# Substitutions in a nanobody directed at a DUF1033 protein

The target is a DUF1033 domain-containing protein from Carnobacterium.

Target sequence: MFQVIELQGEYEPWWFFDDWKEQISQIKTFEIFDEALIDYQKKFELLYNEFPSYQTKKQYLAAFWDDEQNEYCPECEDDIQLFHSVMLLKEYNVIE

Starting nanobody, numbered sequentially along the chain: EVQLVESGGGLVQAGGSLRLSCVASGITLSNIRMAWYRQPPGNERDWVATILTGFPFYADSVKGRFTVSRDNAKNTLYLQMNSLEPEDTATYYCWDLDNQIWGQGTLVTVSS

Folding the sequences together gives this model.
């Protein structure tokens, strides 16, 4: 099973901190890799056209952001960067 | 009516180059999502490259060696293949993702 996962939060998706699932906004599950790949690529292009900055890791992990779209964090007493991310996983594992 | 016809395959020595073409008829390729796939002998089809409206994607095995491009005036999708390796031996297919139409394939054989 393959998962295409959309996330929004204060971390890029590839860190997988203990609370990473709290950033998930959508999961779509596919039996066929090529269908998952197409869905990932569509979501990637939407974010690519919306945000000026991005970074990728491995084959199928991507984070997008706008330096001017920060959120104030009262506990931090500072602004934090919001990331908009998409991943393609296999059995919830990174595809090497 | 709608057809995709691949061409440009052949026998090439390792380290060589080929350019594959996929000519569309009955449909205009501009702004249509297109992909290249390959099927090695005795194996399943593997994804090679995708070109969407503005961003190309490549499988890791071909990054830096293959380039996908499109010529709208000729209604043609290209795959430029450089630094070919024997593992690139396969039948190459173009695919229209939106209409789910496959071409007939063109054979690429890379000898060592």
């Amino acid at each position: 099973m393959f998962q295409v996962i959309e996330l929004q939060g204060e971390y890029e998706p590839w860190w997988f901190f203990d609370d990473w699932k709290e950033q998930i906004s959508q999961i779509k599950t596919f039996e066929i890799f090529d269908e998952a790949l197409i869905d990932y690529q569509k979501k990637f292009e939407l974010l690519y056209n919306e945000f000026p900055s991005y970074q990728t890791k491995k084959q199928y992990l991507a984070a997008f952001w706008d330096d001017e779209q920060n959120e104030y964090c009262p506990e931090c007493e500072d602004d934090i960067q919001l990331f908009h991310s998409v991943m393609l996983l296999k059995e919830y594992n990174v595809i090497e | 009516e709608v057809q995709l016809v691949e061409s440009g395959g052949g026998l090439v020595q390792a380290g060589g180059s080929l350019r594959l073409s996929c000519v569309a008829s009955g449909i205009t390729l501009s702004n249509i999502r297109m992909a290249w796939y390959r099927q090695p002998p005795g194996n399943e089809r593997d994804w090679v490259a995708t070109i969407l409206t503005g961003f190309p994607f490549y499988a890791d095995s071909v990054k830096g060696r293959f380039t996908v491009s499109r010529d709208n005036a000729k209604n043609t999708l290209y795959l430029q293949m450089n630094s070919l390796e024997p593992e690139d031996t396969a039948t190459y297919y173009c695919w229209d993702l939106d209409n789910q139409i496959w071409g007939q394939g063109t054979l690429v054989t890379v000898s060592s």

All structures and binding outcomes here are computed predictions, not experimental measurements.

## Trial 1

The binder takes p.Leu29Ile in CDR1 and p.Phe55Val in CDR2, and the modelled interface deteriorates. Leu29 has no regular partner on the target, whereas Phe55 rests against the target's helical Phe44 and Tyr48. The variant cannot be placed reliably. Losing the aromatic ring may be costly in this version of the loop, but neither substitution is tested alone.

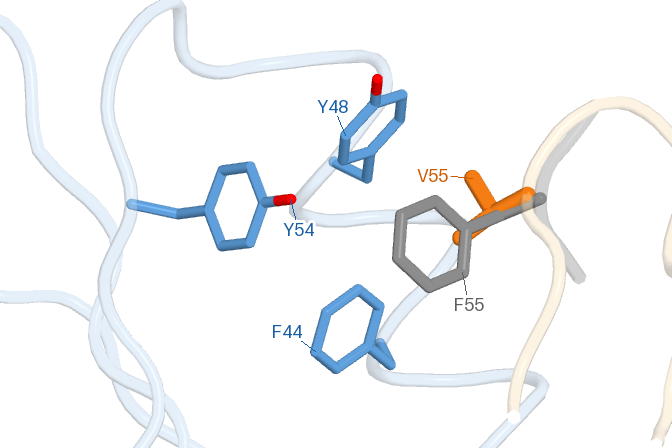
The p.Phe55Val site, with the old side chain in gray, the new one in orange, and target Phe44, Tyr48 and Tyr54 in blue. In every panel, a dashed line is a polar contact in that particular model; the discussion ignores those that don't recur across predictions.

## Trial 2

With p.Thr53Arg and p.Phe55Val, both in CDR2, predicted affinity falls sharply. In the parent sequence, Thr53 hydrogen-bonds to target Glu45 through both side chain and backbone. No dependable pose emerges, perhaps because this polar attachment and the neighboring aromatic packing are disturbed together.

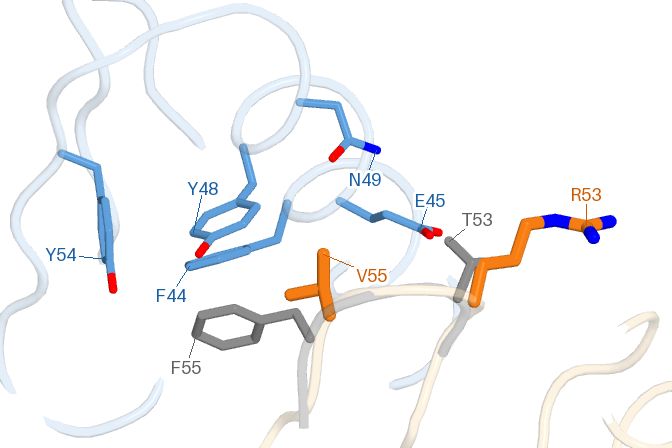
The p.Thr53Arg and p.Phe55Val sites beside target Phe44, Glu45, Tyr48 and Asn49.

## Trial 3

Combining p.Arg33Ile in CDR1 with p.Leu97Ile in CDR3 leaves predicted affinity about level, so the parent sequence stays. Ile33 still leans on target Lys42, without arginine's like charge, and Ile97 takes over leucine's contact with target Ile38. Removing the apparent repulsion brings no net benefit in this pairing.

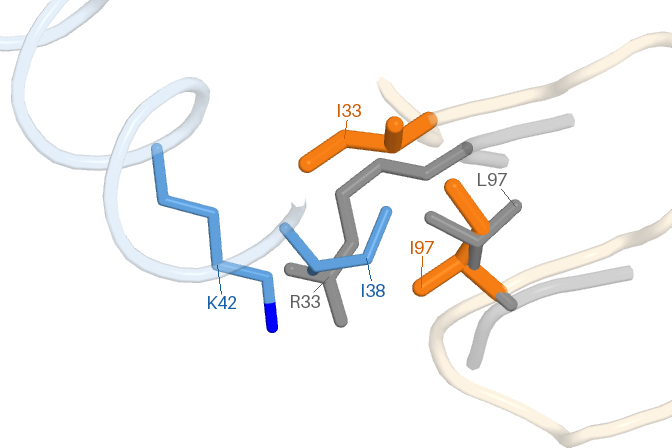
The p.Arg33Ile and p.Leu97Ile sites with target Ile38 and Lys42.

## Trial 4

The CDR2 pair p.Leu52Val and p.Phe55Val has a strongly negative predicted effect. Leu52 ordinarily lies against target Gln41 and Glu45, with Phe55 farther along the same helix. Shrinking both may leave too little contact in this loop, although the model offers no trustworthy complex to inspect.

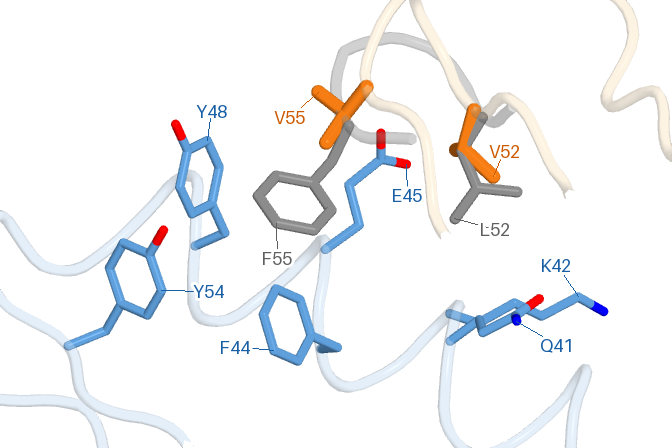
The p.Leu52Val and p.Phe55Val variant laid onto the earlier pose, with target Gln41, Phe44, Glu45 and Tyr48.

## Trial 5

When p.Leu52Val is paired with p.Thr53Arg, the modelled interface improves, and both enter the parent sequence. Val52 keeps the packing on target Gln41 and Glu45. Arg53 trades threonine's hydrogen bonds to Glu45 for a salt bridge, and extends to lie on target Tyr48 and hydrogen-bond to Asn49.

Elsewhere, binder Arg33 bonds to the backbone of target Ile38 and loses its charge conflict with Lys42, while binder Phe55 and Phe57 reach target Thr56 and Tyr40, respectively. Binder Tyr37 lets go of target Asp34, and Gly54 of Glu45. Both substitutions fared badly alongside p.Phe55Val, so their value appears to depend on the surrounding loop.

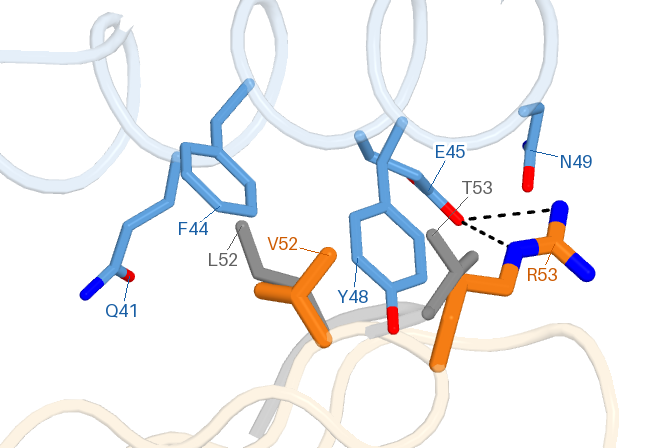
The p.Leu52Val and p.Thr53Arg sites, old binder laid onto the new pose, with target Gln41, Glu45, Tyr48 and Asn49.

## Trial 6

After p.Val52Met and p.Arg53Lys, the nanobody is less likely to bind, by the model. Met52 adds contact with target Lys42, but Lys53 engages only Glu45, giving up Tyr48 and Asn49. The contacts just gained by binder Arg33, Phe55 and Phe57 disappear, though binder Lys63 finds a hydrogen bond to target Gln59. Lysine preserves the charge, but may be a poor stand-in for arginine's flat guanidinium group.

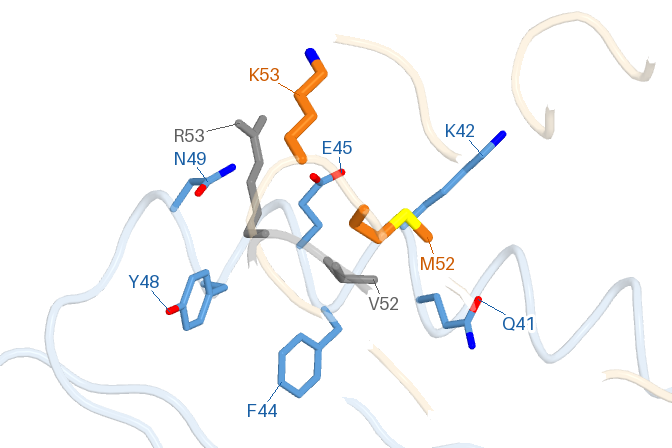
The p.Val52Met and p.Arg53Lys sites facing target Lys42, Glu45, Tyr48 and Asn49.

## Trial 7

Introducing p.Phe55Tyr and p.Phe57Tyr into CDR2 makes predicted affinity fall steeply. In the parent sequence, Phe55 meets target Phe44, Tyr48, Tyr54 and Thr56, while Phe57 meets target Tyr40, Gln41, Phe44 and Gln59. The variant finds no convincing placement. An added hydroxyl needs room and a hydrogen-bond partner, which this largely aromatic surface may not supply at one or both sites.

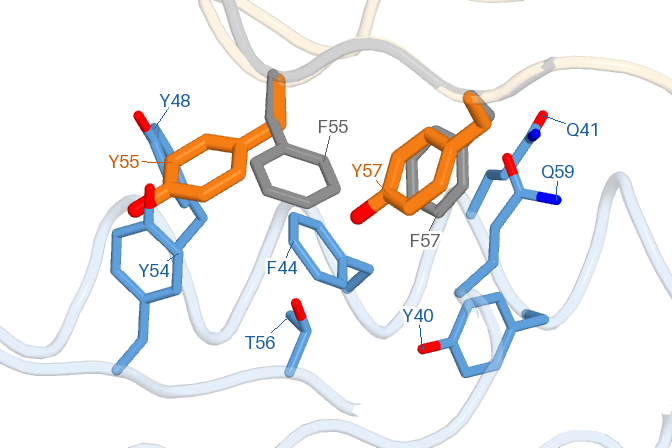
The p.Phe55Tyr and p.Phe57Tyr variant laid onto the earlier pose, with target Tyr40, Phe44, Tyr48 and Tyr54.

## Trial 8

For p.Arg33Ser with p.Arg53Asn, the predicted effect is negative. Arg33 in the parent sequence bonds to the target's Ile38 backbone, lies along Lys42 and forms a salt bridge with Glu45; serine merely grazes Lys42. Asn53 reaches only Glu45.

The binder shifts, bringing its Tyr37 onto target Asp34 and its Asp98 into a salt bridge with Lys42, but losing packing on target Tyr40, Tyr54 and Thr56. The shorter side chains seem unable to span the helix as the arginines do.

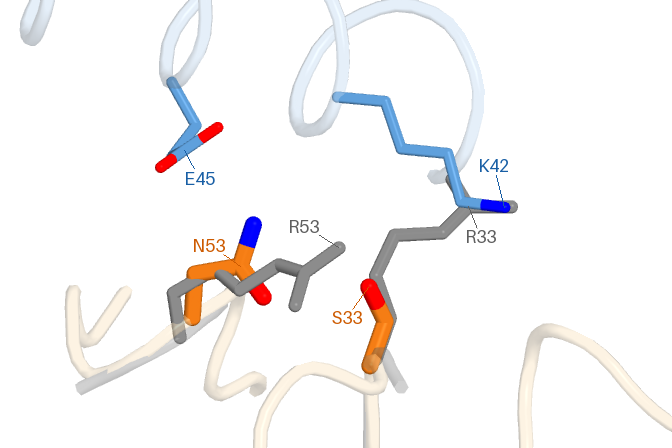
The p.Arg33Ser and p.Arg53Asn sites, old binder laid onto the new pose, with target Lys42 and Glu45.

## Trial 9

With p.Gly54Glu and p.Phe55Val in CDR2, predicted affinity rises greatly, and both are carried forward. Glu54 brushes target Tyr48, where glycine had no lasting contact. Val55 retains target Phe44, Tyr48 and Tyr54 but drops Thr56, and binder Arg53 loses its salt bridge to Glu45.

These contacts do not explain so large a gain. Replacing glycine and adding a beta-branched residue might restrain the loop in a suitable shape. Valine at 55 accompanied earlier setbacks, but its neighbors are now Val52, Arg53 and Glu54 together.

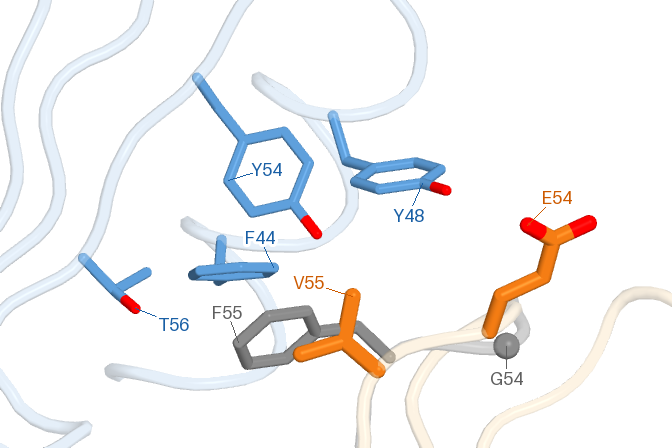
The p.Gly54Glu and p.Phe55Val sites with target Phe44, Tyr48, Tyr54 and Thr56.

## Trial 10

The substitutions p.Thr50Ser and p.Tyr58Asp, at either end of CDR2, make the modelled interface deteriorate. Thr50 packs against target Gln41 and hydrogen-bonds to it, whereas serine hardly engages it. Asp58 preserves the backbone hydrogen bond to target Gln59. The visible loss is at position 50, though the new charge at 58 could also contribute.

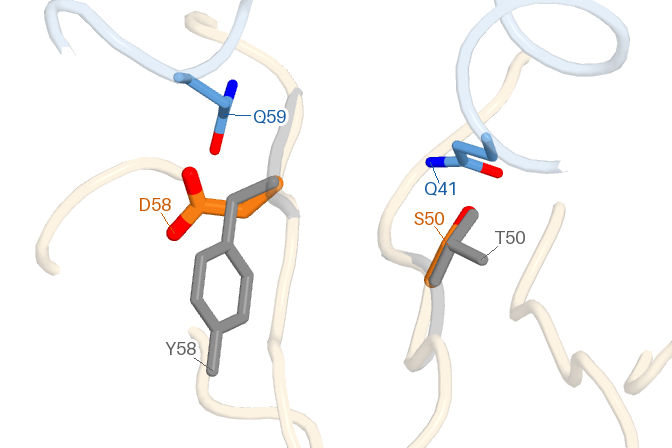
The p.Thr50Ser and p.Tyr58Asp sites near target Gln41 and Gln59.

## Trial 11

Carrying p.Val52Leu and p.Arg53Lys, the nanobody is much less likely to bind, by the model. Val52 sits on target Gln41 and Glu45, and Arg53 holds Tyr48 and Asn49; where their replacements lie is uncertain. Leucine was accommodated in the starting design, so the difficulty may be its fit in the remodelled loop, the lysine, or both.

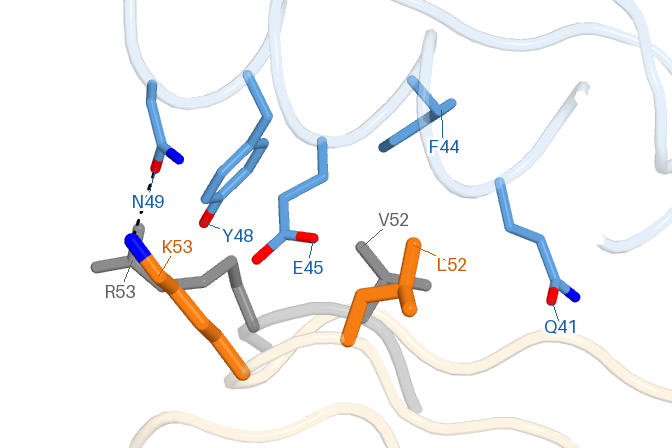
The p.Val52Leu and p.Arg53Lys sites with target Gln41, Glu45, Tyr48 and Asn49.

## Trial 12

Pairing p.Asn31Lys in CDR1 with p.Thr50His causes the modelled interface to deteriorate severely. Asn31 only skims target Glu45, while Thr50 is closely engaged with Gln41. An imidazole ring may be too bulky for threonine's place, but with no credible pose for the variant, that remains an inference.

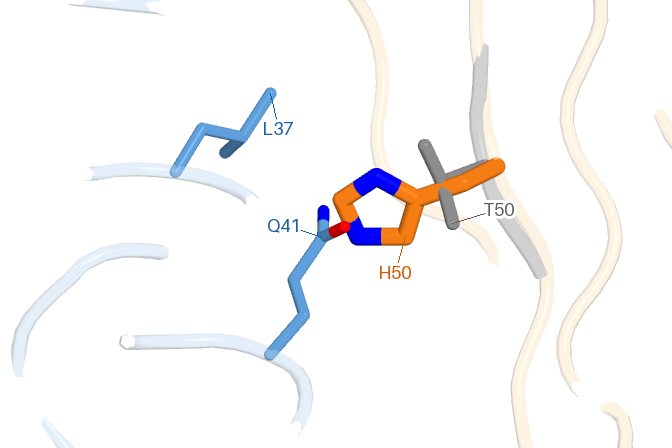
The p.Thr50His site, variant laid onto the earlier pose, with target Leu37 and Gln41.

## Trial 13

Next come p.Asn31Arg in CDR1 and p.Pro56Thr in CDR2, and predicted affinity falls. Before and after, these positions make only glancing contact with target Glu45 and Gln59, respectively, so the contacts give no explanation. Proline may help by holding the backbone between binder Val55 and Phe57 in shape.

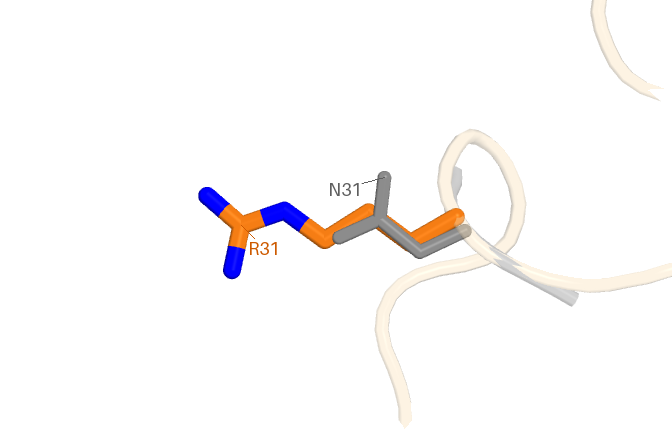
The p.Asn31Arg site, with no target residue near enough to be drawn.

## Trial 14

Together, p.Arg33Tyr and p.Val52Leu have a heavily negative predicted effect. Arg33 and Val52 both contact target Glu45 in the parent sequence, and the variant has no well-defined binding mode. Tyrosine cannot reproduce arginine's salt bridge, and its ring beside a larger residue at 52 may crowd this stretch of helix.

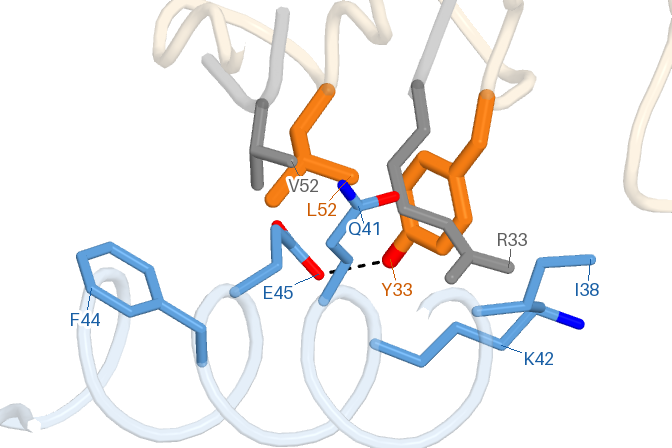
The p.Arg33Tyr and p.Val52Leu sites with target Ile38, Gln41, Lys42 and Glu45.

## Trial 15

With p.Thr50Glu and p.Tyr58Glu, predicted affinity falls a long way. The contacts of Thr50 with target Gln41 and of Tyr58 with Gln59 can no longer be followed, since the placement is unreliable. A backbone bond like that at 58 need not depend on the side chain, so I suspect the long, charged group at 50, though the pair does not isolate it.

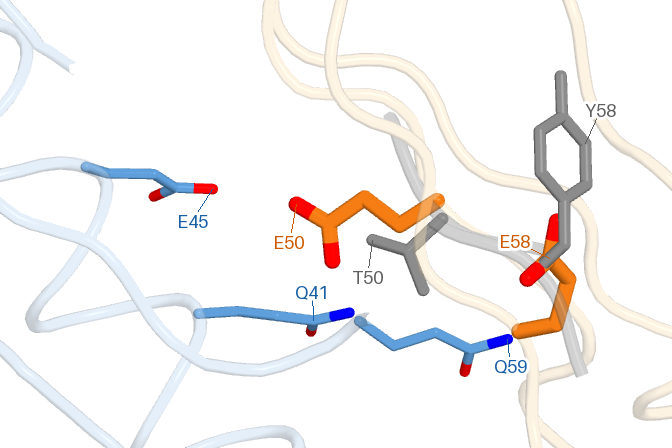
The p.Thr50Glu and p.Tyr58Glu sites beside target Gln41, Glu45 and Gln59.

## Trial 16

The combination of p.Asn31Asp and p.Arg53Trp has a roughly neutral predicted effect and is not retained. Asp31 loses the faint contact with target Glu45. Trp53 covers target Glu45, Tyr48 and Asn49, hydrogen-bonding to the Glu45 backbone in place of Asn49. Binder Ile32 replaces Arg33 in packing against Glu45, and binder Glu54 bonds to Tyr48. This suggests that a broad, flat hydrogen-bond donor matters more at 53 than positive charge.

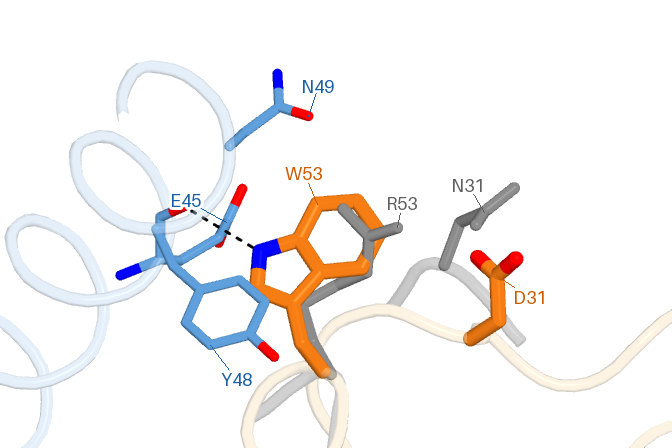
The p.Asn31Asp and p.Arg53Trp sites with target Glu45, Tyr48 and Asn49.

## Trial 17

In CDR3, p.Leu97Ile and p.Gln100Asn make the nanobody more likely to bind, by the model, and both join the parent sequence. Ile97 touches target Ile38 more lightly than leucine does, and position 100 has no consistent target contact either way. Meanwhile, framework Tyr37 gains a hydrogen bond to target Asp34. The benefit may therefore be indirect, and cannot be assigned to either substitution.

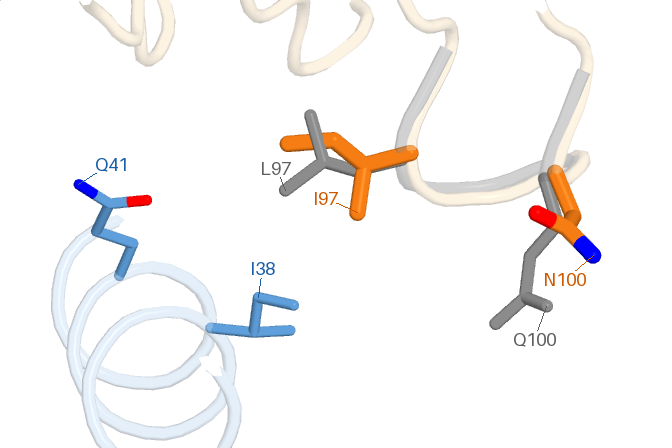
The p.Leu97Ile and p.Gln100Asn sites with target Ile38 and Gln41.

## Trial 18

Under p.Asn31Leu and p.Val52Asn, the modelled interface deteriorates drastically. Asn31 is at the fringe of target Glu45, whereas Val52 presses against both Gln41 and Glu45. The model cannot settle on a complex. Valine probably uses the nonpolar stems of these polar residues, a surface less suited to an amide, though Leu31 may share the blame.

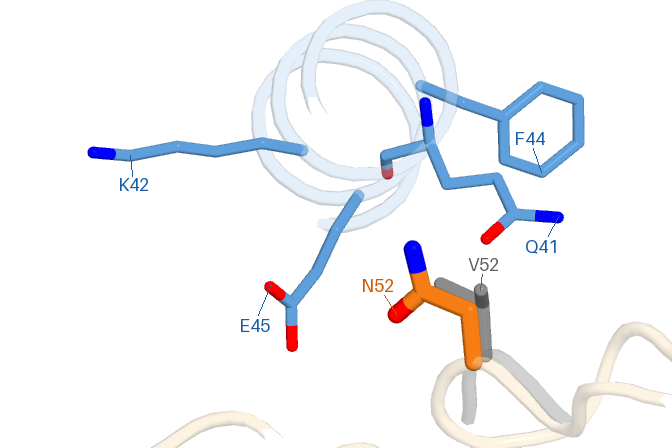
The p.Val52Asn site, variant laid onto the earlier pose, with target Gln41, Lys42, Phe44 and Glu45.

## Trial 19

The CDR2 substitutions p.Glu54Arg and p.Phe57Leu have a large negative predicted effect. In the current parent sequence, Glu54 hydrogen-bonds to target Tyr48, and Phe57 lies among target Tyr40, Gln41, Phe44 and Gln59. The variant's position is unresolved. Charge reversal beside Arg53 could disturb the loop, and leucine may not fill the space of the ring.

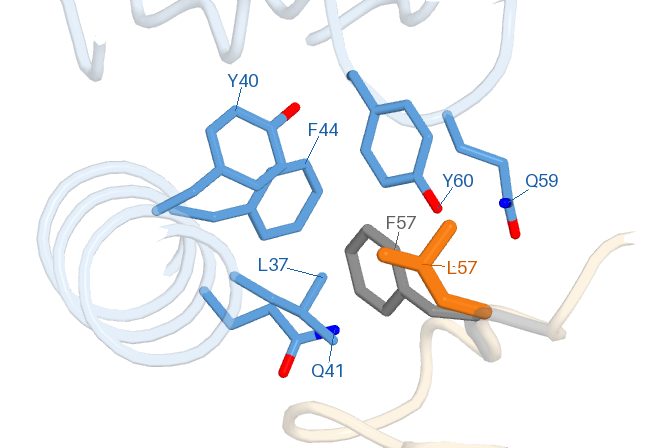
The p.Phe57Leu site, variant laid onto the earlier pose, with target Tyr40, Gln41, Phe44 and Gln59.

## The final design and what the target favors

The best design comes from trial 17 and carries p.Leu52Val, p.Thr53Arg, p.Gly54Glu, p.Phe55Val, p.Leu97Ile and p.Gln100Asn. Its interface is confidently predicted, and by the model it is far more likely to bind than the starting nanobody.

Final sequence: EVQLVESGGGLVQAGGSLRLSCVASGITLSNIRMAWYRQPPGNERDWVATIVREVPFYADSVKGRFTVSRDNAKNTLYLQMNSLEPEDTATYYCWDIDNNIWGQGTLVTVSS

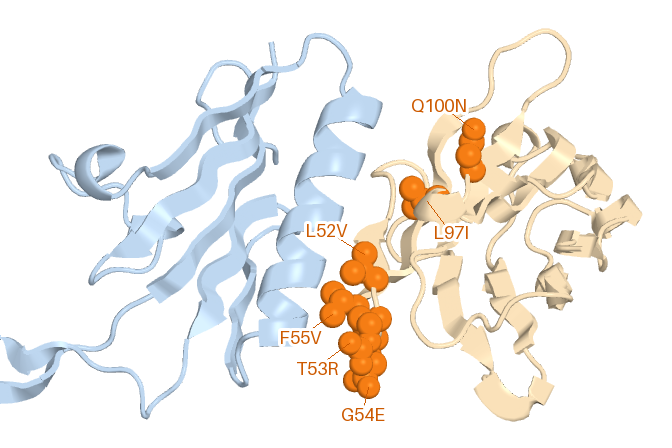
The whole final complex, with the target in pale blue, the binder in pale orange, and side chains that differ from the start as orange spheres.

The predictions favor a binder that lays CDR2 along the target helix bearing Gln41, Phe44, Glu45 and Tyr48. They prefer threonine at binder position 50 against Gln41, a compact nonpolar valine at 52, and a long, flat-ended side chain at 53, arginine or tryptophan, to reach Tyr48 and Asn49. In that setting, Glu54 with Val55 suits the target's aromatic patch, followed by Pro56 and a phenylalanine at 57 against Tyr40 and Phe44. Position 58 supplies a backbone bond to target Gln59.

Around this loop, the favored binder uses Arg33 to span target Ile38 to Glu45, Trp47 to cover Phe33 and Leu37, Trp95 to cover Ile38, and Tyr37 to bond with Asp34.

Because the substitutions come in pairs, the cautions are provisional. The predictions disfavor variants with serine, histidine or glutamate at 50, larger or polar replacements for Val52, lysine or asparagine at 53, and tyrosine or leucine at 57. They also discourage trimming position 55 to valine without the accompanying changes at 52 to 54.